# Mutating a nanobody against a carrier domain-containing protein

The target was a carrier domain-containing protein.

Target sequence: MPDAIETAARSALAQVLPQDLPPEAIDPDADLEHLGLTSLNKVLFLTSVCDRVQVGLHHFTEHDLAAMRTLGQVVTALSRHAEVH

Starting nanobody, numbered sequentially along the chain: QVQLQESGGGLVQAGGSLRLSCTTSGFTSRNYLLSWFRQAPGEEREFVGAIAWTFGVTDYADSVKGRFTISRDNAKNTFYLQMNSLKTEDTAVYYCAADSLGNLLYRDSSSYKYWGQGTQVTVSS

The two are predicted to dock like this:
């Protein structure tokens, strides 16, 4: 089973991608911009996930957000800052 | 509490330019999405564009892309809508709106919590 961070990321990403993909069908290695994710939708989706999994958005610069080009990279980056509660 | 106030509306000739301002107050953080909507008489509110306050990233409705630009001045707590190459169909009341930065329904006016009072823009031919 994917962990809570991956589940939240897939759910939020499915809502903002132009394709009608179920969350589980999103290829974690696919380039998100190539899938049609806009820069604003990336920020909104990441904020939504951060709120759900209790990761502070302050950990990320604009450069960090730009460098997260795939779902897999997003999950990895969020996992590095996640805290157990 | 959170307040938004638009200014800068007026009458302008087609092909001209106008800059609207949205002054903000009462925000406790910058994790907000700021958006412009417009409403012509008898129409529903139409999304114009949005800016993520924290990161400065923007998106625009197709009808205004390349003509309108949203910017921010954090020192003045003010957001701007620069409108260039104006057309008569741009005539409307323009509204500034705000909601949380994680609002995935940002193009839908019904999803926003905070609204300004509106400023009239009239583009004459």
């Amino acid at each position: 089973m994917p962990d809570a961070i991956e589940t939240a990321a897939r759910s939020a990403l499915a809502q903002v991608l132009p394709q009608d993909l179920p969350p589980e069908a999103i290829d974690p290695d696919a380039d998100l911009e190539h899938l049609g994710l806009t820069s604003l939708n990336k920020v909104l989706f990441l904020t939504s996930v951060c709120d759900r999994v209790q990761v502070g958005l302050h950990h990320f610069t604009e450069h960090d957000l730009a460098a997260m080009r795939t779902l897999g990279q997003v999950v990895t980056a969020l996992s590095r800052h996640a805290e157990v509660h | 509490q959170v307040q938004l106030q638009e200014s800068g509306g007026g009458l302008v000739q087609a092909g001209g330019s106008l800059r609207l301002s949205c002054t903000t107050s009462g925000f406790t953080s910058r994790n907000y999405l700021l958006s412009w909507f417009r409403q012509a008489p008898g129409e529903e509110r139409e999304f114009v564009g949005a800016i993520a306050w924290t990161f400065g990233v923007t998106d625009y409705a197709d009808s205004v892309k390349g003509r309108f630009t949203i910017s921010r001045d954090n020192a003045k707590n003010t957001f701007y809508l620069q409108m260039n190459s104006l057309k008569t169909e741009d005539t409307a009341v323009y509204y500034c709106a705000a909601d949380s930065l994680g609002n995935l329904l940002y193009r839908d006016s019904s999803s926003y919590k905070y609204w300004g009072q509106g400023t009239q823009v009239t583009v004459s031919s």

All structures and effects on binding here are a prediction model's presumably reasonable guesses, not measurements.

## N31D

N31D left predicted binding about the same. The nanobody's Asn31, in CDR1, had only grazed the target's Leu57, and aspartate found no steady partner, so there was probably little to gain or lose. The starting design remained the reference, the best so far and the basis for the next mutant.

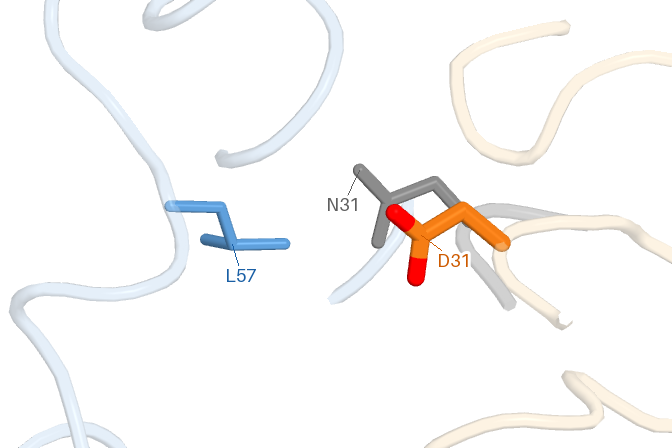
N31D beside the target's Leu57, with the old side chain in gray, the new one in orange and the target in blue. In every panel, a dashed line is a polar contact in that particular model; the description keeps to bonds found in a majority of the models.

## T54K and D59I

Pairing T54K with D59I in CDR2 made no real difference to predicted binding. Thr54 had brushed the target's Glu62, while lysine lay against the target's Leu57 rather than forming a salt bridge. Ile59 met the target's Leu40, as aspartate had. Neither mutation was kept.

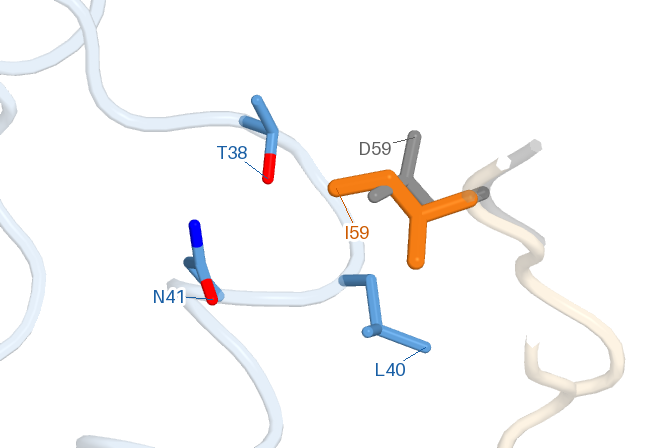
D59I with the target's Thr38, Leu40 and Asn41.

## F55Y

The F55Y mutant was predicted to bind better and became the reference. Like phenylalanine, tyrosine at this CDR2 position nestled among the target's Val43, Leu57, Glu62 and Leu65. A ring tipped with a hydroxyl may suit this greasy patch with its polar edge, though the unchanged contacts did not explain the gain.

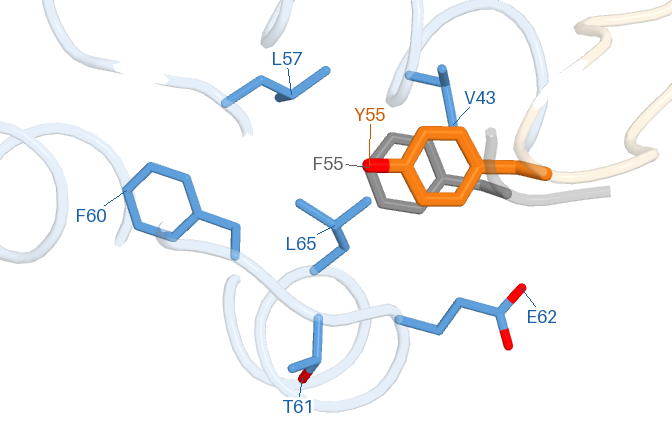
F55Y among the target's Val43, Leu57, Phe60, Glu62 and Leu65.

## V57L and Y106N

Together, V57L and Y106N made predicted binding worse. In CDR2, leucine kept valine's contacts with the target's Ser39 and Leu40 but lost Val43. In CDR3, Tyr106 had covered the target's Leu40, Asn41 and Leu44; asparagine hydrogen-bonded to Asn41 and still met Leu44, but let go of Leu40. The new bond apparently did not repay the lost hydrophobic packing.

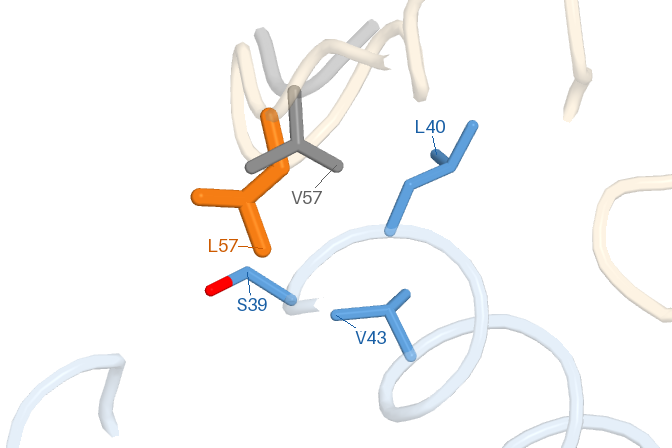
V57L with the target's Ser39, Leu40 and Val43.

## D59V

With D59V alone, the nanobody was predicted to bind worse. Aspartate and valine both rested on the target's Leu40, so the contacts offered no clear reason. Giving a hydrophobic target residue a hydrophobic neighbor was not automatically an improvement.

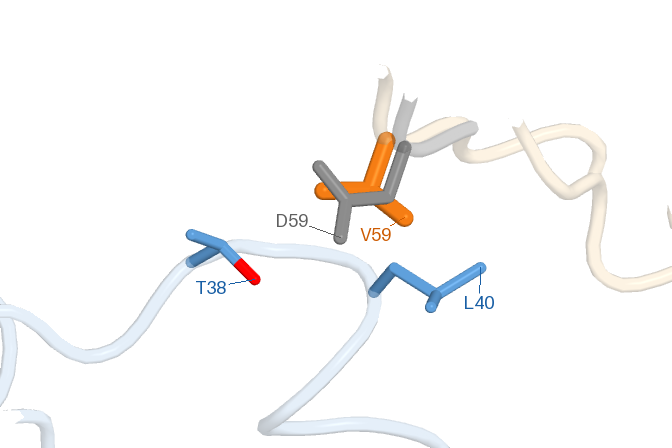
D59V beside the target's Thr38 and Leu40.

## A52D

Predicted binding worsened with A52D in CDR2. Alanine had sat just within reach of the target's Leu40 and Val43, and aspartate pressed against Val43. The nanobody's Leu33 and Tyr55 also gained contacts with the target's Leu40 and Thr61, respectively. The cost of placing a charge against a nonpolar surface probably outweighed that extra packing.

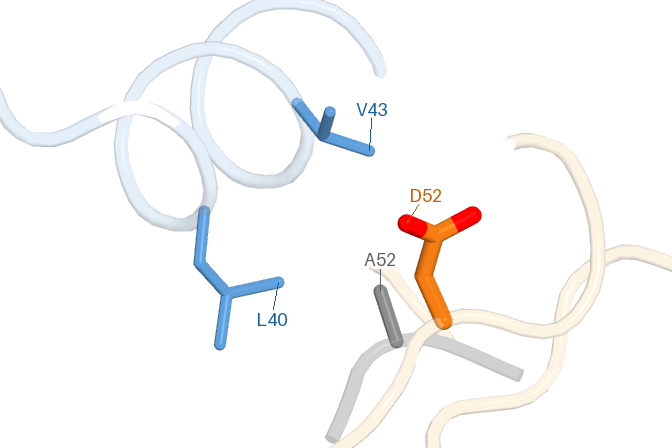
A52D facing the target's Leu40 and Val43.

## G102A and Y106M

The CDR3 double mutant G102A and Y106M was predicted to bind better, and both mutations joined F55Y in the reference. Glycine had only skimmed the target's helix, whereas alanine set its methyl group against Thr47 and Ser48 there. Methionine retained tyrosine's packing with the target's Leu40 and Leu44 but gave up Asn41.

Elsewhere, the nanobody's Leu33 gained the target's Leu40, while its Val57 lost the target's Val43. Filling a small gap and laying a flexible chain across the leucines were both plausible benefits, but their effects could not be separated.

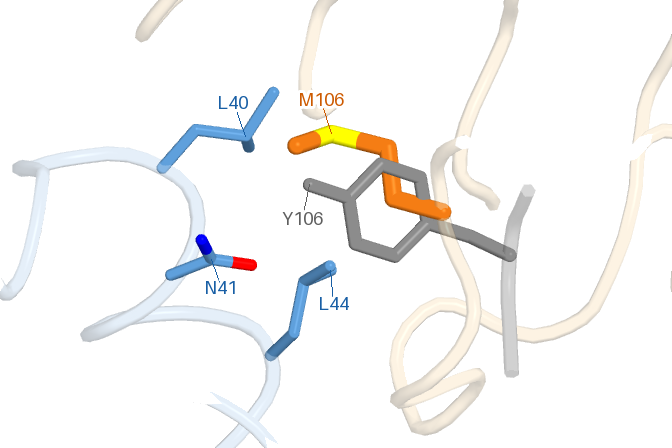
Y106M with the target's Leu40, Asn41 and Leu44.

## Y55R

Y55R made predicted binding far worse. In the current reference, Tyr55 lay against the target's Val43, Leu57 and Leu65 and hydrogen-bonded to the backbone of its Phe60. Arginine traded all of this for a salt bridge with the target's Glu62. A charge pair, which must compete with water, seemed a poor substitute for a well-seated ring.

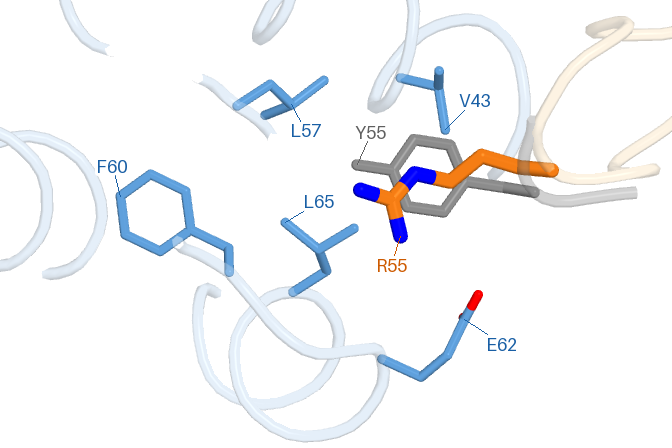
Y55R among the target's Val43, Leu57, Phe60, Glu62 and Leu65.

## D59I and L101N

The mutant carrying D59I and L101N was predicted to bind far worse. It could not be placed reliably on the target, so its contacts were unknown. Previously, Asp59 had touched the target's Leu40, and Leu101 in CDR3 had covered the target's Val43, Leu44 and Thr47. Since D59I had been tolerated alongside T54K, the polar replacement for Leu101 was the likelier cause.

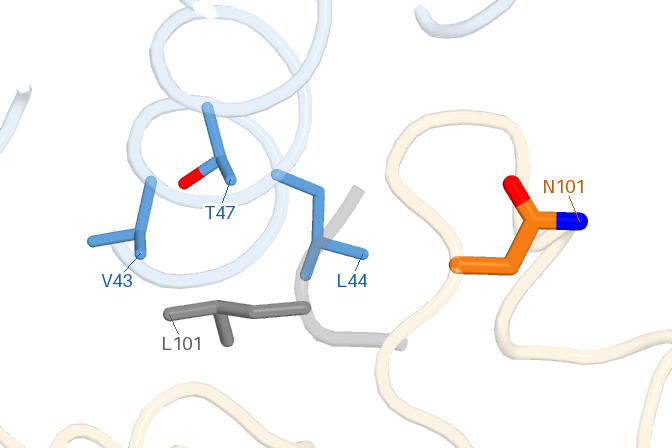
L101N, with the mutant laid onto the earlier design's pose, beside the target's Val43, Leu44 and Thr47.

## M106I

M106I was expected to bind worse than the reference. Methionine had stretched across the target's Leu40 and Leu44, but isoleucine hardly reached them, and the nanobody's Leu33 also lost the target's Leu44. Both side chains are hydrophobic, so length and shape probably made the difference: isoleucine is shorter and branches near the backbone.

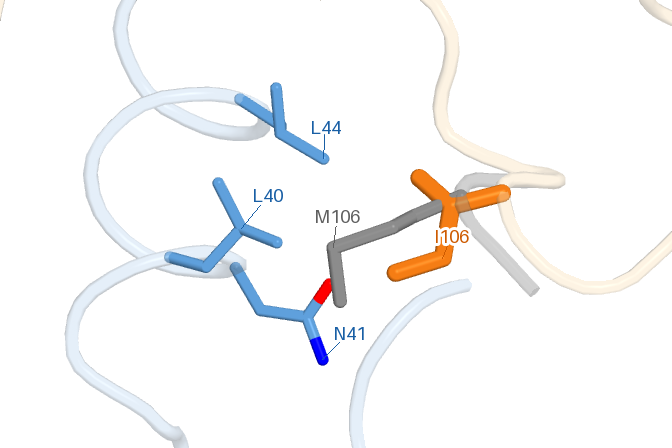
M106I with the target's Leu40, Asn41 and Leu44.

## N103V

For N103V in CDR3, the prediction was worse binding. Asparagine and valine each made only glancing contact with the target's Leu44, but in the mutant the nanobody's Leu101 and Leu104 both lost their packing against that residue. Valine may have shifted the loop and displaced its neighbors.

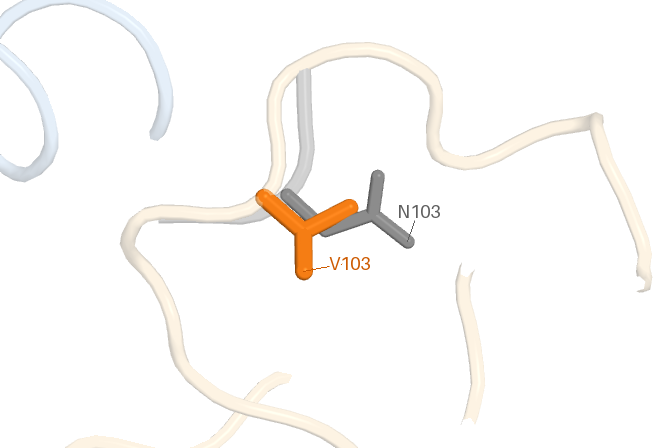
N103V, with no target residue close enough to be drawn.

## A102R and M106Y

Combining A102R with the reversion M106Y gave far worse predicted binding. Arginine kept the target's Thr47 and formed a salt bridge with its Asp51, but both this position and the nanobody's Leu104 lost the target's Ser48. Tyr106 covered the same target leucines as methionine. A bulky arginine may have crowded the loop, though the reversion could also have contributed.

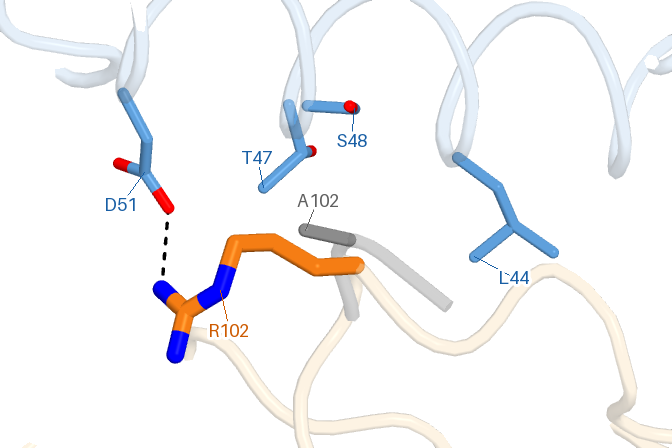
A102R beside the target's Leu44, Thr47, Ser48 and Asp51.

## Y55H and A102S

With Y55H and A102S, the nanobody was predicted to bind worse. Histidine held on to the target's Val43 but lost Leu57, Leu65 and the hydrogen bond to the Phe60 backbone. Serine preserved alanine's contacts with the target's Thr47 and Ser48. That pointed toward the smaller, more polar ring at position 55, without clearing serine.

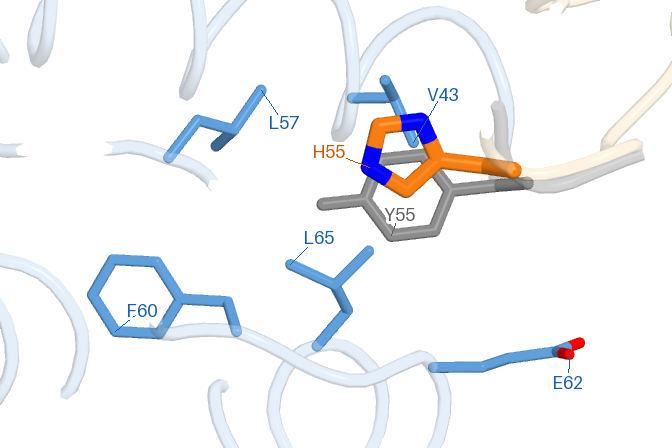
Y55H among the target's Val43, Leu57, Phe60, Glu62 and Leu65.

## T54V and V57I

T54V and V57I together gave better predicted binding, and both entered the reference. Neither threonine nor valine at position 54 had a steady target partner. Ile57 kept valine's contacts with the target's Ser39 and Leu40 and also reached Glu62. Its extra carbon may have filled spare room, although an indirect contribution from Val54 remained possible.

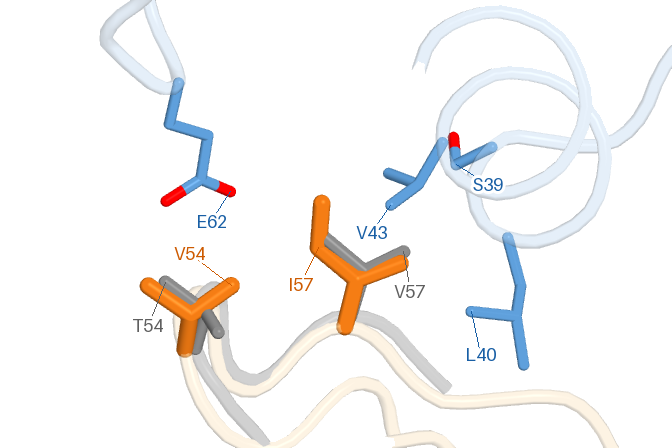
V57I and T54V with the target's Ser39, Leu40, Val43 and Glu62.

## Y32I

The CDR1 mutant Y32I was predicted to bind better and took over as the reference. Neither side chain touched the target consistently, so direct contacts did not explain the result. Isoleucine might have influenced how the binding loops sat.

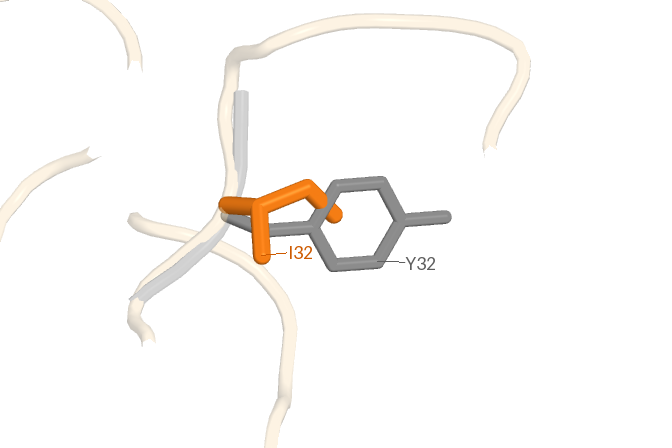
Y32I, with no target residue near enough to be shown.

## A102R and L104D

Predicted binding was far worse with A102R and L104D. The nanobody's Leu104 had spanned two target helices, touching Ala12, Gln15 and Val16 on one and Leu44 and Ser48 on the other. Aspartate merely brushed Gln15. Arg102 exchanged the target's Thr47 and Ser48 for a salt bridge with Asp51, which apparently could not offset so much lost packing.

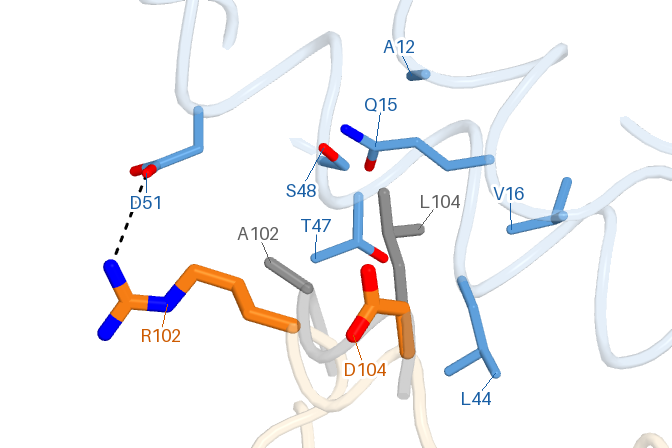
L104D and A102R with target residues including Ala12, Gln15, Val16, Leu44 and Asp51.

## I57D and D59L

The I57D and D59L mutant was expected to bind far worse. Asp57 still touched the target's Ser39 and Leu40, and even hydrogen-bonded to Ser39, but it brought a negative charge close to the target's Glu62. Leu59 added the target's Thr38 to the existing Leu40 contact. Charge repulsion was a plausible cause, though replacing Asp59 may have hurt too.

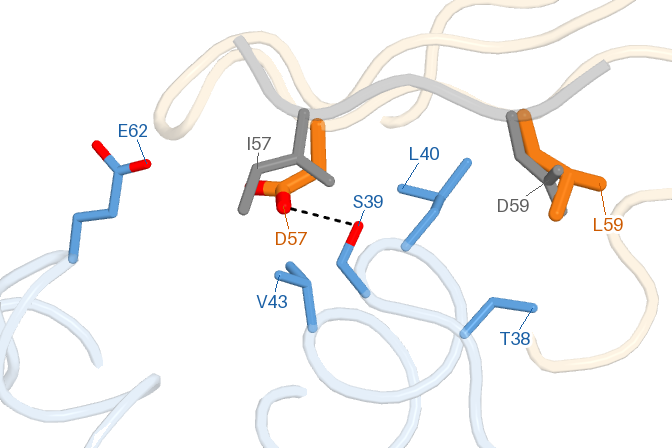
I57D and D59L with the target's Thr38, Ser39, Leu40, Val43 and Glu62.

## Y55R and I57V

Y55R paired with I57V led to far worse predicted binding. Arginine formed a salt bridge with the target's Glu62 and this time kept Val43 and Leu65, but lost Thr61 and the bond to the Phe60 backbone. The nanobody's Val57 no longer reached Glu62. As with Y55R alone, charge pairing seemed unable to replace tyrosine's fit.

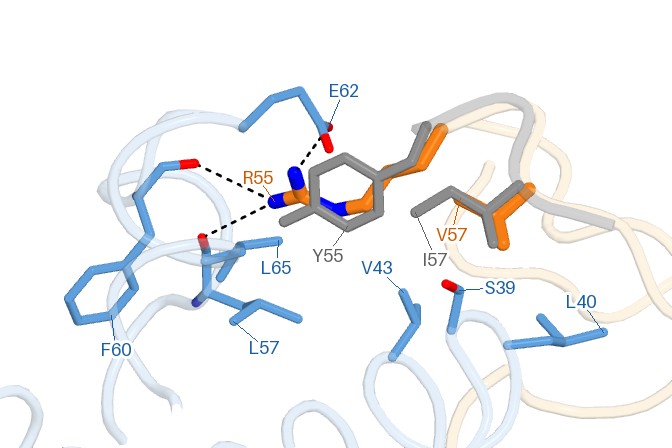
Y55R and I57V with target residues including Ser39, Val43, Phe60, Glu62 and Leu65.

## N31Y and A102N

N31Y with A102N was predicted to bind worse, leaving the reference unchanged. Tyr31 settled onto the target's Leu57, which asparagine had only grazed. Asn102 kept the target's Thr47 and Ser48 and added a hydrogen bond to Asp51. These added contacts did not explain the decline, though stripping water from a larger polar group at position 102 may have been costly.

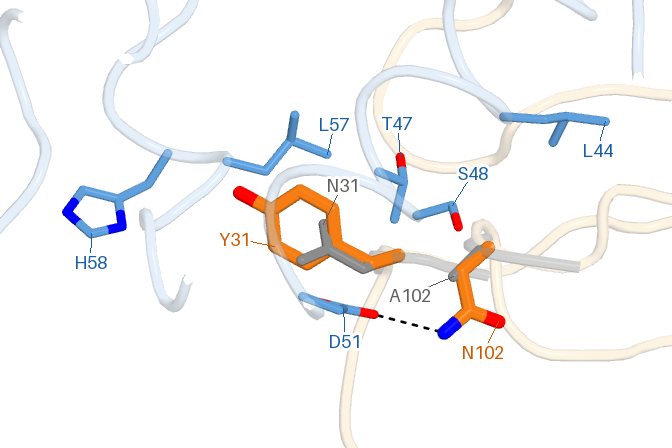
A102N and N31Y with target residues including Thr47, Ser48, Asp51 and Leu57.

## The final design

The best design carried Y32I, T54V, F55Y, V57I, G102A and Y106M. It was predicted to bind far better than the starting nanobody, with a confidently modelled interface.

Final sequence: QVQLQESGGGLVQAGGSLRLSCTTSGFTSRNILLSWFRQAPGEEREFVGAIAWVYGITDYADSVKGRFTISRDNAKNTFYLQMNSLKTEDTAVYYCAADSLANLLMRDSSSYKYWGQGTQVTVSS

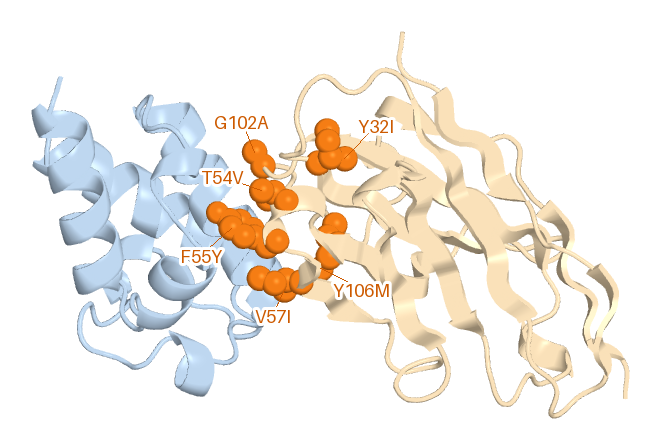
The final complex, with the target in pale blue, the nanobody in pale orange and the side chains that differ from the start as orange spheres.

## What this target wants from a binder

The predictions favored a close, mostly hydrophobic fit around the target's Leu40, Val43 and Leu44. The nanobody's Leu33, Leu101 and Leu104 supplied much of it, with Leu104 also reaching a neighboring helix. Flexible methionine suited position 106 better than isoleucine. Small alanine was favored at 102, against the target's Thr47 and Ser48, although that position was never changed alone.

In CDR2, the predictions favored tyrosine at 55, combining ring packing with a hydrogen bond to the target's Phe60 backbone. Hydrophobic isoleucine did well at 57 in the company of Val54, and no tested replacement improved on Asp59. In CDR1, Ile32 helped without steady target contact.

The predictions argued against acidic residues at nanobody positions 52, 57 and 104, asparagine at 101, arginine at 55 or 102, and valine at 103, though only the changes at 52, 55 and 103 were tested singly. Mutants that gained a salt bridge or hydrogen bond while giving up packing were consistently predicted to bind worse.